Fimbria A protein is a subunit of the hair-like surface fibres of Gammaproteobacteria. The site considered here is a long groove between its β-strands, with exposed backbone along the edges and hydrophobic side chains within.

Target sequence: MKKIILATLISGVMSSSALAVDAGSGTVTFSGSIIEAPCSIAPGEENQEVALGQVSNVTLDNGSESSAQPFQIKLEGCNLKGDNQVAVTFKGTEAGTNTGYLQITGDATGAAVKIMNGSGAQIKVNSSAKQNYVEGNNTLKFQASLIGLQLVDKDSKPLPVTPGQFQAVTNFTLAYN

The starting binder has 68 residues, with a strand that lies in the groove and a helix on either side of it in the chain: QEEDLDDFQALLEWLLRKNGNGKIQTGMIVIFDDPDPNSPAGRARRAARRAAMRQQQAALRRLLRRAQ

Backbone model:
């Protein structure tokens, strides 16, 4: 158990600067600069809820989508930077392999959340999507729907969507040039 | 250890490296069913959901402050 790590620990104590008195950072040191973002997210927009409502499992069994529900991210006080674009990424667990859909949790199975831009084109989970913004206030528009995954069992027979309550969580990130 | 990549701190470090210093803004969106939002069960679900969202956002804010 007394490996190279213990000997390194002793040397590590000697290698810290006097400001290693910032003992809260003893295991990890961050360095660099933080610049102001060009926009502020509107108050209350960092935590959003999107209700898809009840969707029939029969509709989803055919691989169809529910009606899309709009949601948005409001930006305030934007100053133009670079190419006047913001890159939005919806981070989360992808449902299945290479679907780009957001995995649901809860009692329902066989479905996932499809995220789209305002024009209805899919935004894949964990992939960057750019939208233009202007000086001042902006509204980034999106849509979400529930979509059936058309899963099959070991005999290649269709597995029906299981009804039930569901939830999906995504953390979005905004990045500017 | 090469497998310490899944906590909030590792996520924050990845975001800072990926998107440059200090240009990252984050938020959370919960997408859900809403079969009877004003029933006692629906109100309880909403309250629990909102509490969880507040806890996660507060944790992210603490990690961002420590990264400065």
């Amino acid at each position: 158990m007394k490996k190279i790590i213990l000997a390194t620990l002793i040397s590590g104590v000697m290698s810290s600067s006097a400001l290693a008195v910032d003992a809260g950072s003893g295991t990890v040191t961050f360095s660099g600069s933080i610049i102001e973002a060009p926009c502020s997210i509107a108050p209350g927009e960092e935590n959003q809820e999107v209700a898809l409502g009840q969707v029939s499992n029969v509709t989803l069994d055919n691989g169809s989508e529910s009606s899309a529900q709009p949601f948005q991210i409001k930006l305030e006080g934007c100053n133009l930077k670079g190419d006047n674009q913001v890159a939005v990424t919806f981070k989360g667990t992808e449902a299945g392999t290479n679907t780009g859909y957001l995995q649901i949790t809860g009692d329902a199975t066989g479905a996932a959340v499809k995220i789209m831009n305002g024009s209805g084109a899919q935004i894949k989970v964990n992939s960057s999507a750019k939208q233009n913004y202007v000086e001042g206030n902006n509204t980034l528009k999106f849509q979400a729907s529930l979509i059936g995954l058309q899963l099959v069992d070991k005999d290649s027979k269709p597995l029906p969507v299981t009804p039930g309550q569901f939830q999906a969580v995504t953390n979005f990130t905004l990045a500017y040039n | 250890q090469e497998e310490d990549l899944d906590d909030f701190q590792a996520l924050l470090e990845w975001l800072l490296r990926k998107n440059g210093n200090g240009k990252i803004q984050t938020g959370m969106i919960v997408i859900f069913d809403d079969p009877d939002p004003n029933s006692p069960a629906g109100r309880a679900r909403r309250a629990a959901r909102r509490a969880a969202m507040r806890q996660q956002q507060a944790a992210l804010r603490r990690l961002l402050r420590r990264a400065q």

All structures and binding outcomes here are predictions, with no measurements behind them.

The first design carries V30I in the binder's strand, where Val30 makes backbone hydrogen bonds with the target's Gln48 and Val50 and rests against Gln167. This binder is predicted to engage the target less tightly than the starting one. No reliable bound structure emerges, so poor accommodation of the extra carbon is only a guess.

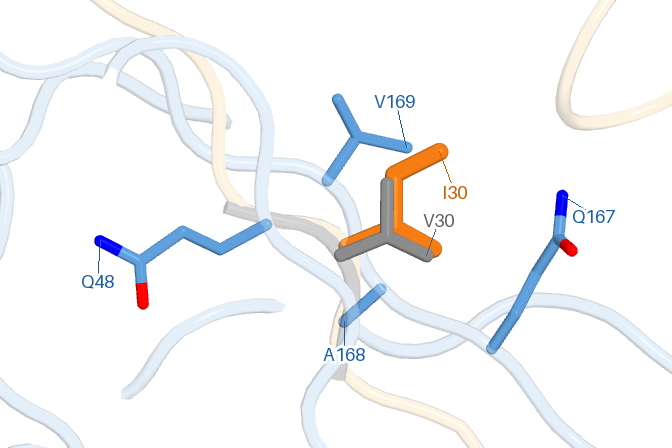
V30I beside target Gln48, Gln167 and Val169, with the old side chain gray, the new one orange and target residues blue. The close-ups each come from a single predicted structure, whose polar contacts are dashed; a bond that most other predictions lack is treated as absent in the text.

D34G alters the binder's loop after the strand, where Asp34 has no lasting contact with the target. Predicted recognition is poorer, and the binder's placement is uncertain. Added flexibility or the lost charge may unsettle the strand's exit.

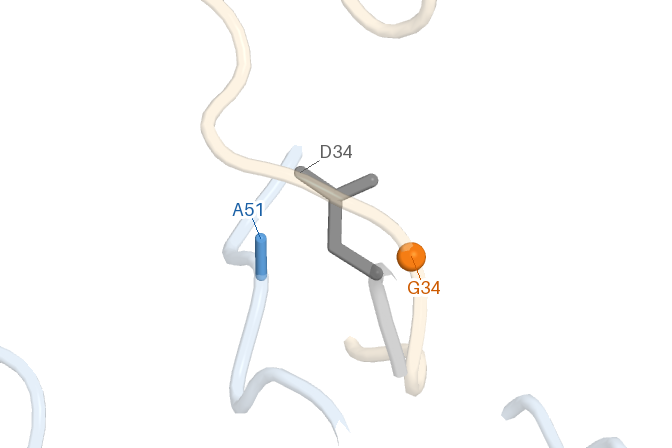
D34G near target Ala51.

L5F replaces a leucine in the binder's first helix that makes no regular target contact. The modelled complex is likely tighter than the starting one, and the edit is kept. Phe5 lies against target Lys91, plausibly covering the hydrocarbon part of that side chain. Elsewhere, binder Thr26 gains a hydrogen bond to the backbone of target Phe172, and the loop after the strand gains contacts with target Gly164 and Gln165.

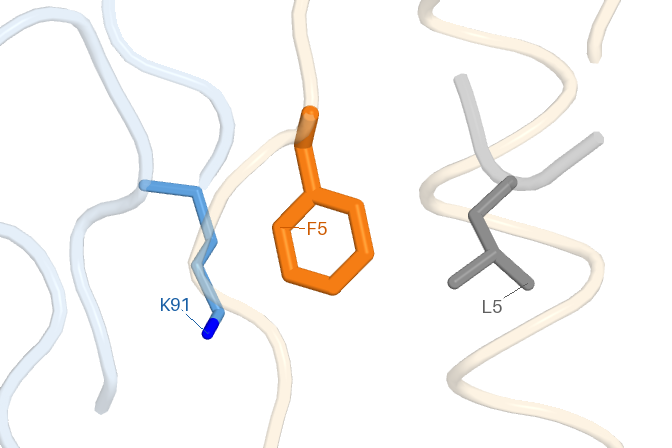
L5F beside target Lys91, with the old binder laid onto the new pose.

I24V and D33N change opposite ends of the binder's strand. Ile24 has no steady partner, while Asp33 touches target Phe166 and pairs with its backbone. This binder is expected to engage more tightly than the best design so far, and both edits are carried forward. In a shifted pose, Asn33 keeps those contacts and adds hydrogen bonds to the backbone of target Leu52 and Gly53; Val24 only grazes target Ile41 and Glu46. An amide can donate hydrogen bonds where a carboxylate cannot, which may help, but neither edit is tested alone.

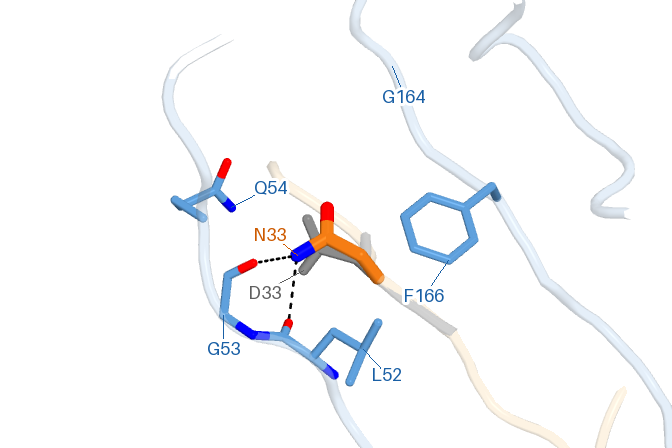
D33N among target Leu52, Gly53 and Phe166.

R45Q changes an arginine in the binder's second helix that leans on target Gln165. Predicted recognition is far poorer, with no dependable bound arrangement. Arginine's reach or charge may matter, though that contact hardly explains so large a loss.

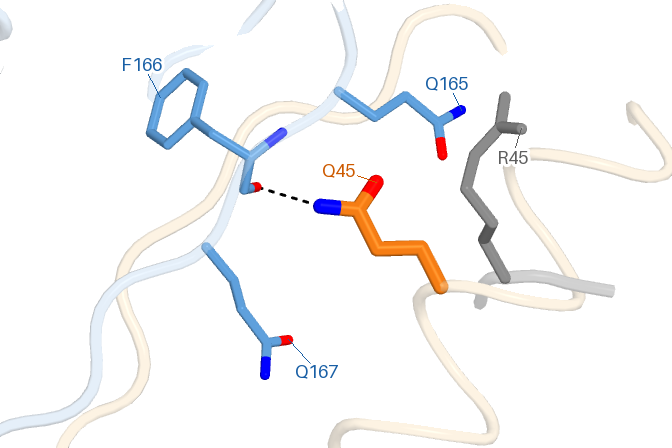
R45Q near target Gln165, Phe166 and Gln167.

The next design pairs K18S with I31M. Binder Lys18, in the first helix, has no stable target contact, whereas Ile31 points from the strand into a pocket of target Val50, Leu52, Val113, Ile115 and Ala144. The computed complex is likely looser than with the best design so far. Ser18 also finds no partner. The binder shifts, and Met31 reaches target Phe71 but leaves Val50 and Val113. Flexible methionine may fill the pocket less well, although K18S could share the blame.

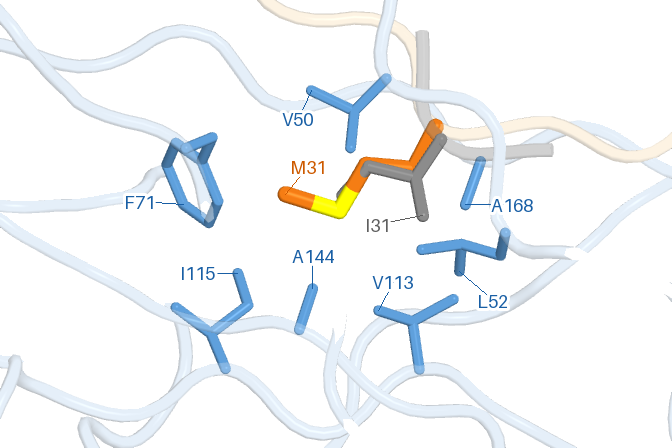
I31M amid target Val50, Leu52, Phe71, Val113, Ile115 and Ala144.

F32L removes a ring from the binder's strand, where Phe32 lies against target Glu49, Val50, Ala51 and Gln167. The binder is predicted to engage far less tightly than the best design so far. Leu32 retains the backbone pairing and most neighbours, but the pose moves and binder Asn33 loses its hydrogen bond to target Leu52. A broad, flat ring may seat this stretch in a way that hydrophobicity alone cannot.

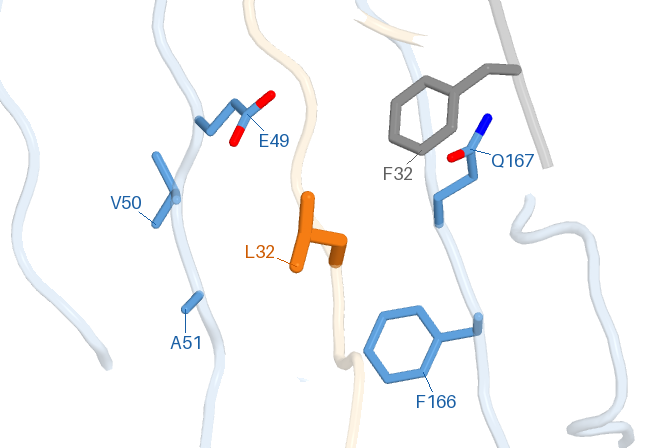
F32L beside target Glu49, Ala51 and Gln167, with the old binder laid onto the new pose.

F32Q changes the same phenylalanine, together with P35A in the binder's loop, where Pro35 touches target Gly164 and Gln165. Modelled recognition is far poorer, and the variant cannot be placed with confidence. Loss of the aromatic face, of proline's rigidity, or of both could be responsible.

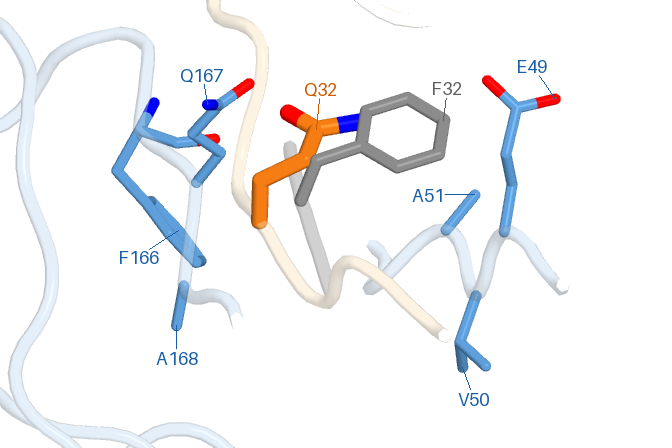
F32Q near target Glu49, Ala51 and Gln167, with the variant laid onto the earlier design's pose.

I29R replaces a binder strand residue that nestles against target Gln48, Phe71 and Phe172 and pairs with the backbone of Thr170. The predicted complex is likely far looser than with the best design so far. No trustworthy structure results; presumably a long, charged side chain is costly to bury beside those rings.

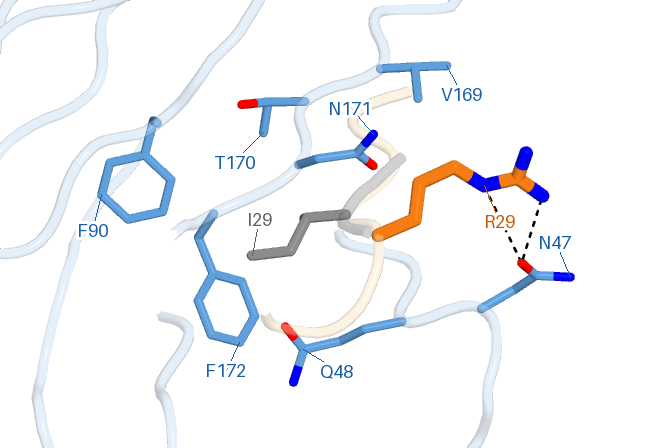
I29R near target Gln48, Phe90, Thr170 and Phe172.

D34E lengthens the binder's loop aspartate, which now brushes target Gln165. This binder is expected to engage about as tightly as the best design so far, and the edit is not kept. Glu34 makes the same faint contact, though binder Asn33 loses its bond to target Leu52. Set beside D34G, this suggests that charge or backbone restraint matters more here than length.

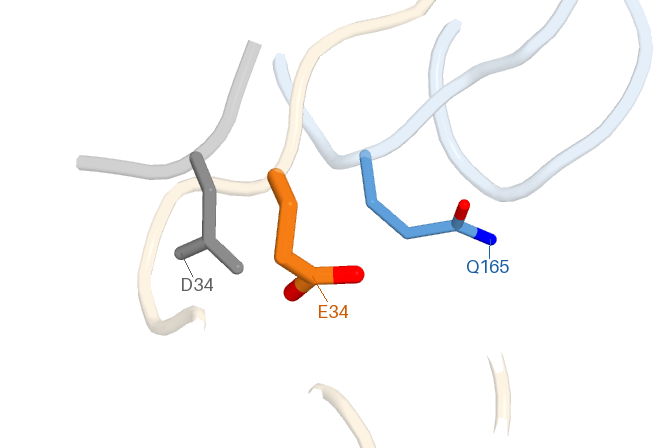
D34E beside target Gln165.

Q1D and F32T come together. The binder's terminal Gln1 has no persistent target contact, while Phe32 spans target Glu49, Val50, Ala51 and Gln167. Computed recognition is poorer. In a shifted complex, Thr32 keeps the backbone pairing, touches target Gln167 and hydrogen-bonds to the backbone of Phe166, but gives up the remaining packing. This again fits a preference for the ring, although the effect of Q1D is not separated.

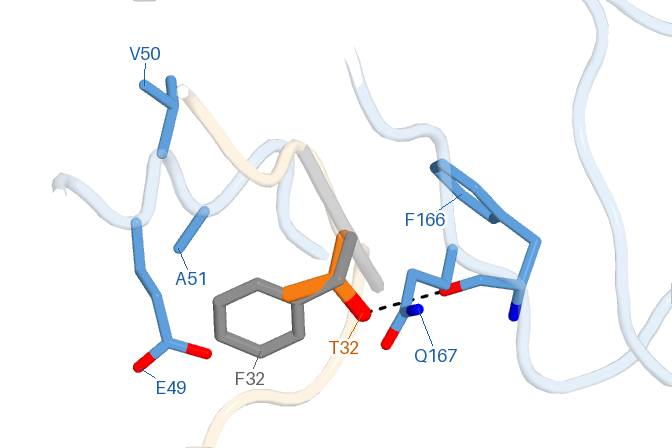
F32T among target Glu49, Ala51, Phe166 and Gln167.

Q56R alters the binder's second helix where Gln56 just reaches target Asn171. The modelled complex is likely looser than with the best design so far. Arg56 hydrogen-bonds to that asparagine and meets target Val169, but the binder moves: its Lys23 loses a hydrogen bond to target Ala37, and its Pro35 leaves target Gly164. These distant losses may outweigh the local gain.

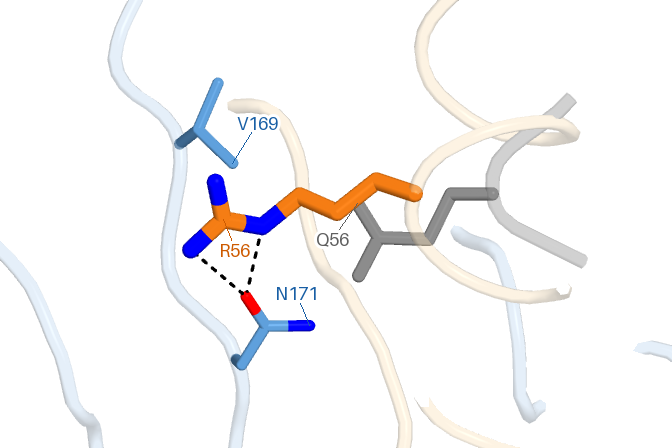
Q56R beside target Val169 and Asn171.

I29N returns to the binder isoleucine that sits against target Gln48, Phe71 and Phe172. The binder is predicted to engage far less tightly than the best design so far, and its position is unresolved. Since small, neutral asparagine fares like arginine, the likely common cause is the loss of a hydrophobic side chain.

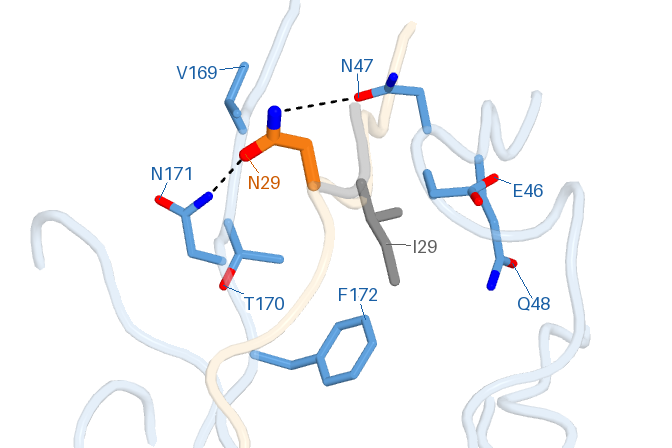
I29N near target Gln48, Thr170 and Phe172.

N19Y lies in the binder's first helix, where Asn19 skims target Ile35, Glu36 and Ala37. Predicted recognition is far better, and the edit is carried forward. Tyr19 lies on the target's C-terminal Ala175, Tyr176 and Asn177. As the pose adjusts, some contacts lapse, but binder Lys23 pairs with the backbone of target Tyr176 and binder Phe8 meets target Thr173. The large ring probably helps secure this end of the groove.

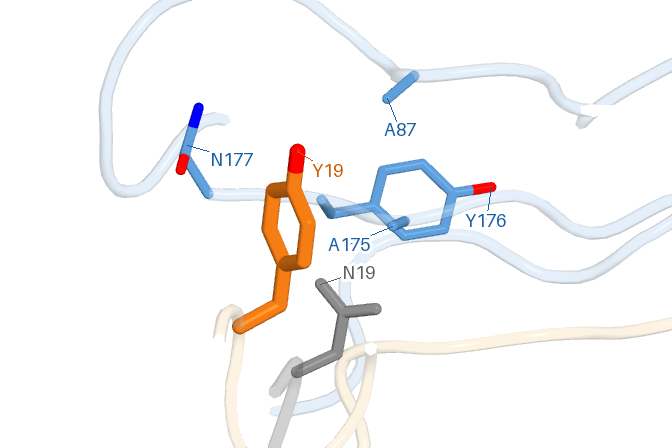
N19Y beside target Ala175, Tyr176 and Asn177, with the old binder laid onto the new pose.

G27L adds a side chain to the binder's strand where Gly27 pairs with the backbone of target Phe172. The computed complex is likely far looser than with the best design so far. Leu27 keeps the pairing and touches target Gln48, Ile73 and Phe172, but binder Ile29 loses target Phe71 and binder Val30 loses target Val169. The added bulk may keep its neighbours from seating fully.

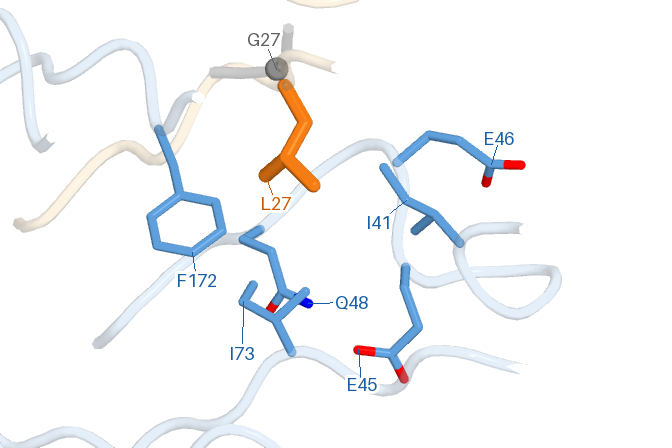
G27L among target Gln48, Ile73 and Phe172.

V30I is tried again in the current binder, whose Val30 touches both Gln167 and Val169 of the target. This binder is expected to engage far less tightly than the best design so far. Ile30 keeps the same partners, while a salt bridge between binder Arg61 and target Glu46 disappears. The local contacts do not explain the size of the loss.

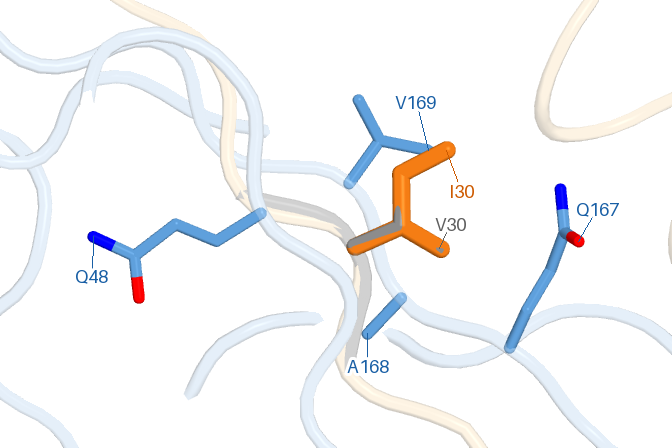
V30I beside target Gln48, Gln167 and Val169.

The best design overall carries L5F, N19Y, I24V and D33N, and is predicted to bind far better than the starting one, with a confidently modelled interface: QEEDFDDFQALLEWLLRKYGNGKVQTGMIVIFNDPDPNSPAGRARRAARRAAMRQQQAALRRLLRRAQ

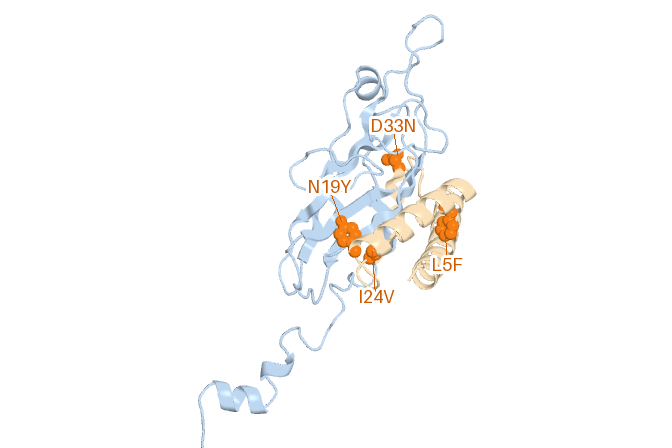
The final complex, with the target pale blue, the binder pale orange and side chains that differ from the start as orange spheres.

The predictions favor a binder whose strand pairs with both edges of the groove, with hydrophobic Ile29 and Ile31 pointing inward, glycine at 27, valine at 30 and an aromatic ring at 32. At one end they favor Asn33, introduced together with Val24, whose amide can bond to the target's backbone. From the binder's first helix they favor aromatic side chains, above all Tyr19 against the target's C terminus; phenylalanine at 5 also helps, though its contact with target Lys91 is not evident in the final complex. In the binder's second helix they favor keeping Arg45 and Gln56. They disfavor polar residues at binder position 29, extra bulk at 27 or 30, removal of the ring at 32 and glycine at 34. New contacts appear to be worth little when they come at the expense of the strand's fit in the groove.